Biochemist: Which surface of the target does this nanobody cover?

Structural biologist: The target is a DNA breaking-rejoining protein from Xanthomonadales, possibly just one domain of it, and the modelled site consists mostly of loops and strands. All structures and binding effects here are computed rather than measured, so they may be mistaken.

Biochemist: The target sequence is: MAVLLAMAGTASAADPACKTNFKQEGKFMTGRSFTTFDTVPGVNVSTAYKRIYAEGTKSGLRVASSDEKAGVISFEQPNGGVDFTGAKATLPWNVVIEAQGKKDVKITVTKTTPGGFSTSTDFQITSMCAVIDAAR

The starting nanobody, numbered sequentially along its chain, is: EVQLVESGGGLVQPGGSLRLSCAASGFTFSRSGMSWVRQAPGKGLEWVSYINESGSDINYADSVKGRFTISRDNSKNTLYLQMNSLRAEDTASYYCARFIYEGTPDLVWGQGTLVTVSS

Is the first step, F99Y in CDR3, likely to strengthen binding?

Structural biologist: Yes, the predicted gain is large. With Phe99, the nanobody has no reliable placement on the target. With Tyr99 it settles, resting that ring against the target's Val82, Asp83, Phe84 and Ser118. The added hydroxyl may suit this partly polar patch, though no specific hydrogen bond accounts for the gain. F99Y is carried forward.

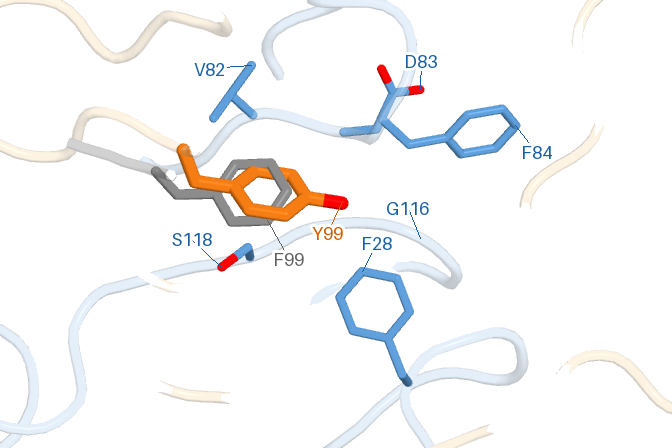
F99Y, with the old side chain gray, the new one orange, and target residues, including Val82, Asp83, Phe84 and Ser118, blue. The close-ups each come from a single predicted structure, whose polar contacts are dashed; only those that persist from model to model count as bonds in the text.

Biochemist: Would you expect D57F, in CDR2, to loosen the hold?

Structural biologist: Yes, severely, in the prediction. The binder's Asp57 forms a salt bridge with the target's Arg32 and a hydrogen bond to its Gln24. Phenylalanine can do neither, and the variant finds no convincing position. Asp57 stays.

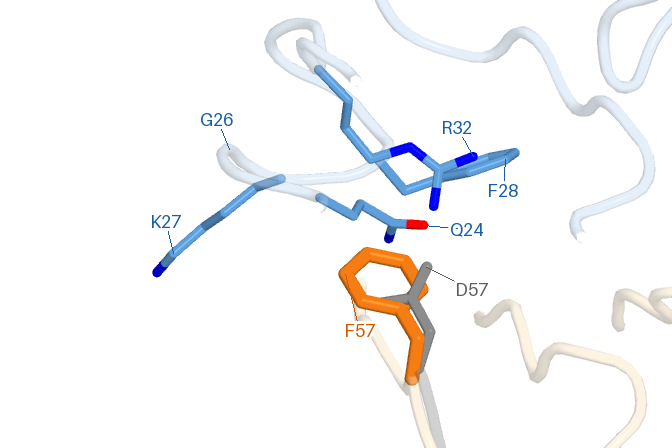
D57F laid onto the earlier design's pose, near target Gln24, Lys27, Phe28 and Arg32.

Biochemist: Suppose someone swaps in D57N. Is that an upgrade?

Structural biologist: No, a large predicted downgrade, again without a dependable pose. Asparagine has about the same size and can still hydrogen-bond, so the negative charge facing target Arg32 is probably what matters.

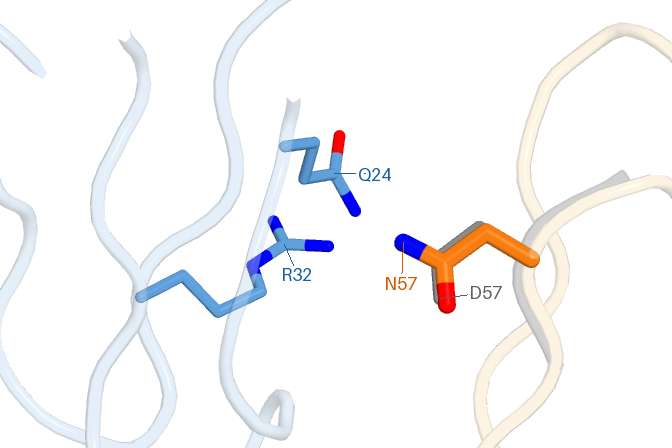
D57N laid onto the earlier design's pose, beside target Gln24 and Arg32.

Biochemist: Which direction does binding move with S35D, in CDR1?

Structural biologist: Sharply downward, as modelled. The binder's Ser35 has no steady contact with the target, so lost contacts don't explain why the pose becomes uncertain. This position usually points inward in nanobodies, where a charge may be costly to bury.

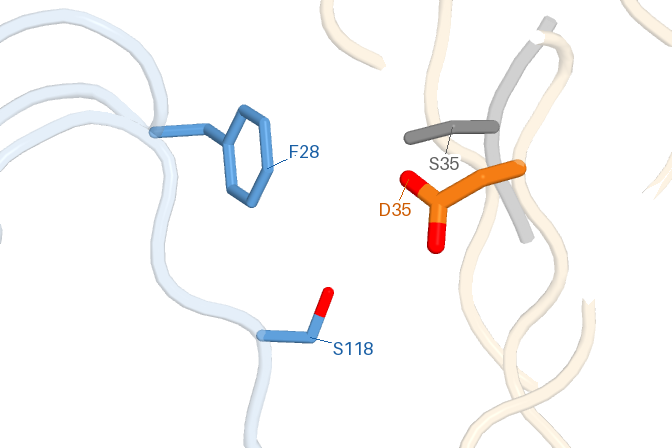
S35D, with target Phe28 and Ser118.

Biochemist: Is D106E, in CDR3, likely to strengthen binding?

Structural biologist: No, it is predicted to weaken it greatly. The binder's Asp106 only grazes target Val82 and Lys88, yet glutamate leaves no trustworthy pose. Those light contacts explain little. Since the charge is preserved, the extra length may disturb the loop's shape.

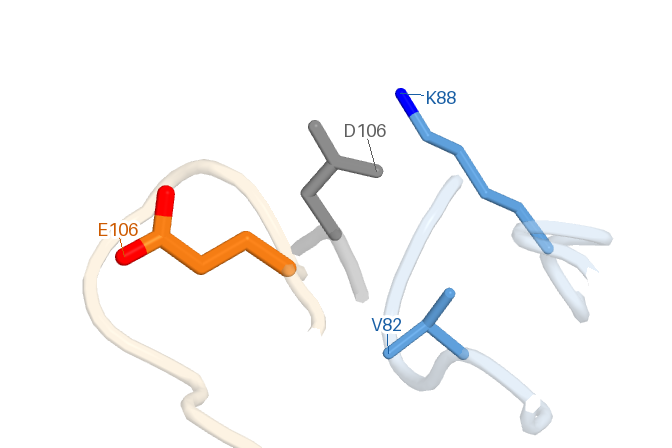
D106E, with target Val82 and Lys88.

Biochemist: Would I100M, in the same loop, loosen the hold?

Structural biologist: Yes, the computed hold loosens. Both side chains merely brush target Val82. Elsewhere, binder Tyr101 gains packing with target Phe123, while binder Tyr99 loses it with Val82. Replacing a branched side chain with a flexible one may shift its neighbours, but the cause is unclear. Ile100 stays.

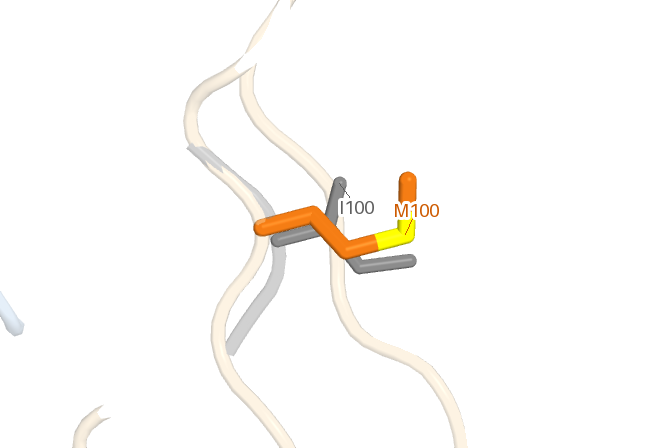
I100M, with no target residue close enough to be drawn.

Biochemist: Suppose we take Y50V, in CDR2. Would that be an upgrade?

Structural biologist: No, a steep downgrade is expected. The binder's Tyr50 lies against target Phe28 and Ser118 and hydrogen-bonds to that serine. Valine lacks both the reach and the hydroxyl, and the nanobody can no longer be placed with confidence.

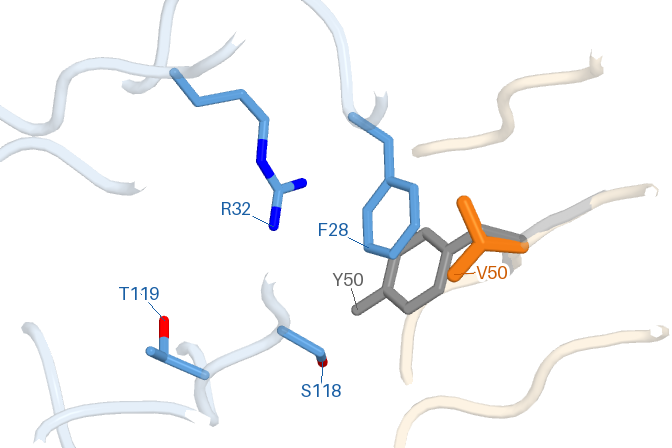
Y50V laid onto the earlier design's pose, near target Phe28, Arg32, Ser118 and Thr119.

Biochemist: Which way does binding go with Y50G?

Structural biologist: Far downward, by prediction. Glycine removes the side chain that spans target Phe28 and Ser118, and no clear pose emerges. It also makes the backbone more flexible, but the missing tyrosine is the simpler explanation for both substitutions. The best design so far still carries only F99Y.

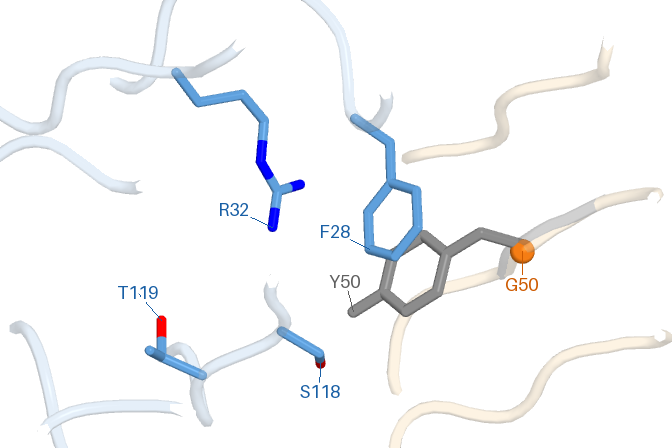
Y50G laid onto the earlier design's pose, near target Phe28, Arg32, Ser118 and Thr119.

Biochemist: Is Y101I, in CDR3, likely to strengthen binding?

Structural biologist: No, it is predicted to be about neutral. The binder's Tyr101 lies along target Ser118, Thr119 and Ser120, hydrogen-bonding to Ser118, whereas isoleucine meets Ser120 and Phe123. Binder Tyr50 trades its Ser118 contacts for a hydrogen bond to the Thr119 backbone, and binder Tyr99 leaves target Val82. Binder Glu53 gains a hydrogen bond to the backbone of target Asp122, but comes close to its like charge. The gains and losses seem to cancel, and Tyr101 stays.

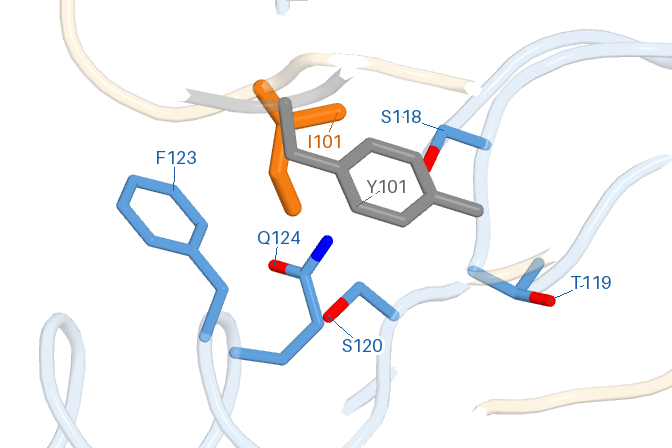
Y101I, with target Ser118, Thr119, Ser120 and Phe123.

Biochemist: Would you expect L107V, also in CDR3, to loosen the hold?

Structural biologist: No, the modelled hold tightens greatly. Leucine and valine both sit against target Phe84, Thr85 and Gly86, so the differences lie elsewhere. In the binder's framework, Leu45 now packs against Phe84 and Trp109 hydrogen-bonds to its backbone, while binder Pro105 loses touch with target Gly81. The shorter side chain may let Phe84 nestle closer to the framework. L107V joins F99Y.

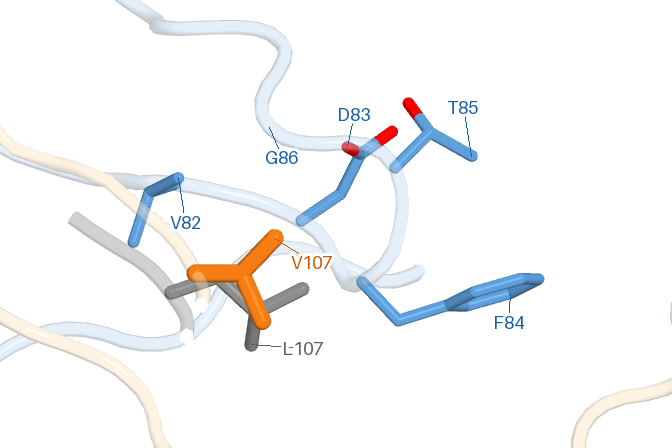
L107V, with target Phe84, Thr85 and Gly86.

Biochemist: Suppose the next step is N59D, in CDR2. An upgrade?

Structural biologist: Yes, a predicted upgrade. The binder's Asn59 touches target Phe28 and hydrogen-bonds to Arg32. Aspartate gives up that bond, but packs against target Lys27 and Phe28 and hydrogen-bonds to the backbone of Phe28 and Met29. A carboxylate is a good acceptor for backbone NH groups, which probably suits this loop. N59D is kept too.

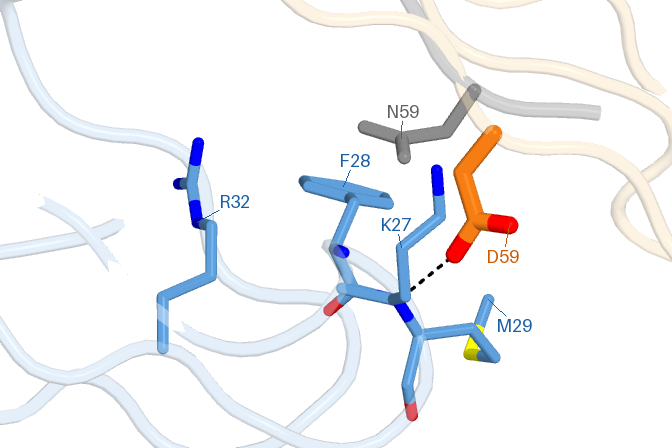
N59D, with target Lys27, Phe28, Met29 and Arg32.

Biochemist: On this background, which direction does binding move with Y50V?

Structural biologist: Steeply downward again in the prediction. The binder's Tyr50 still contacts target Phe28 and Ser118, and valine leaves the placement unresolved. The gains elsewhere apparently cannot make up for that ring.

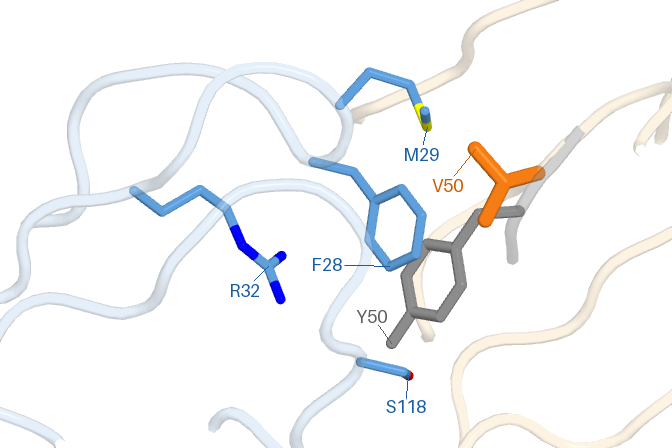
Y50V, with target Phe28, Met29, Arg32 and Ser118.

Biochemist: Is Y101Q likely to strengthen binding?

Structural biologist: No, it is expected to weaken it. Glutamine lies against target Thr119, Ser120 and Phe123 and hydrogen-bonds to the Ser120 backbone, but drops tyrosine's contacts with Ser118. Binder Tyr50 also loses its hydrogen bond to Ser118, and binder Tyr99 its packing with target Val82. Isoleucine shares those losses without a net penalty, so they cannot be the whole story. Perhaps this position prefers a more hydrophobic side chain, although the backgrounds differ. Tyr101 stays.

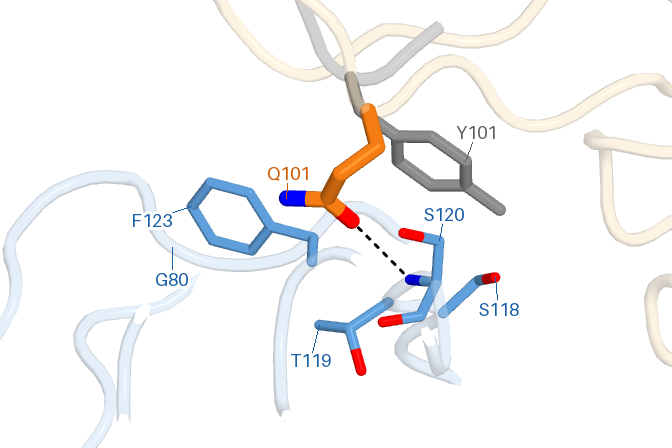
Y101Q, with target Ser118, Thr119, Ser120 and Phe123.

Biochemist: Would V107G loosen the hold?

Structural biologist: Yes, the computed loss is large. The binder's Val107 rests on target Phe84, whereas glycine makes no lasting contact, and the pose shifts. Binder Val37 and Leu45 come off Phe84, and Tyr99 moves from target Val82 to Phe28. Binder Arg31 gains a salt bridge with target Asp122, and binder Glu53 meets target Ser120, but these do not compensate. Position 107 seems to need some hydrophobic bulk, though less than leucine's, so valine remains.

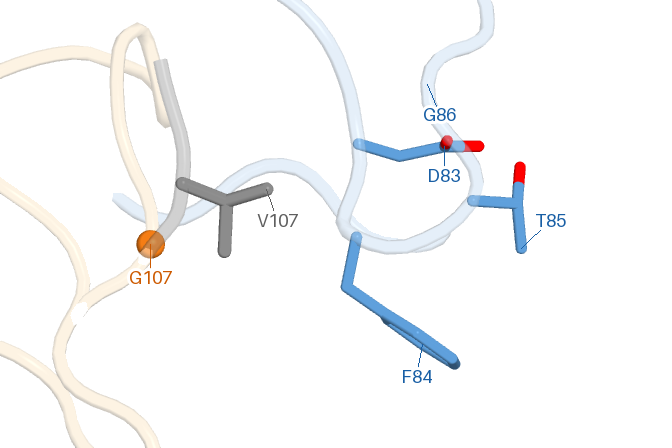
V107G, with target Asp83, Phe84, Thr85 and Gly86.

Biochemist: Suppose someone swaps in S56G, in CDR2. Would that be an upgrade?

Structural biologist: No, the prediction is more of a wash. Neither serine nor glycine consistently touches the target, so there is probably little to gain or lose. The best design so far keeps Ser56.

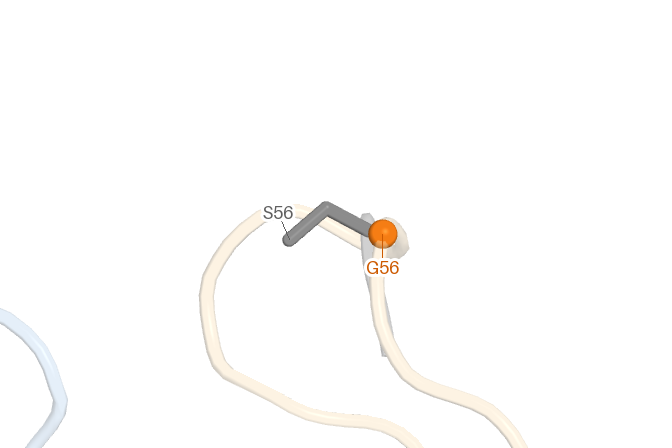
S56G, with no target residue close enough to be drawn.

Biochemist: Which design comes out best overall?

Structural biologist: The one carrying F99Y, L107V and N59D. It is predicted to bind far better than the start, with a confidently modelled interface.

Its sequence is: EVQLVESGGGLVQPGGSLRLSCAASGFTFSRSGMSWVRQAPGKGLEWVSYINESGSDIDYADSVKGRFTISRDNSKNTLYLQMNSLRAEDTASYYCARYIYEGTPDVVWGQGTLVTVSS

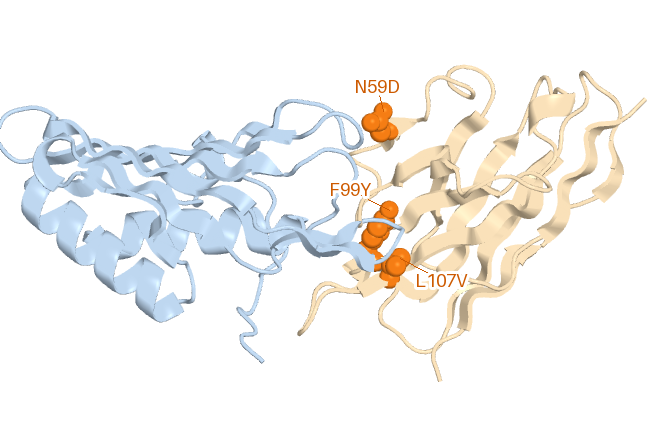
The whole final complex, with the target pale blue, the binder pale orange, and the side chains changed by N59D, F99Y and L107V as orange spheres.

Biochemist: So what does this target want from a binder?

Structural biologist: The predictions favor a hydrophobic cradle for target Phe84, built from the binder's framework residues Val37, Leu45, Trp47 and Trp109, with tyrosine at 99 and a compact valine at 107. They favor binder Tyr50 spanning target Phe28 and Ser118, and tyrosine or isoleucine at 101 beside target Ser120. In CDR2 they favor aspartate at 57, facing target Arg32 and Gln24, and at 59, facing the backbone of target Phe28 and Met29.

On the binder, they argue against removing the charge at 57, shrinking 50, or placing glycine at 107 or glutamine at 101. They also disfavor aspartate at 35, methionine at 100 and glutamate at 106, even though the original residues there make little or no contact with the target.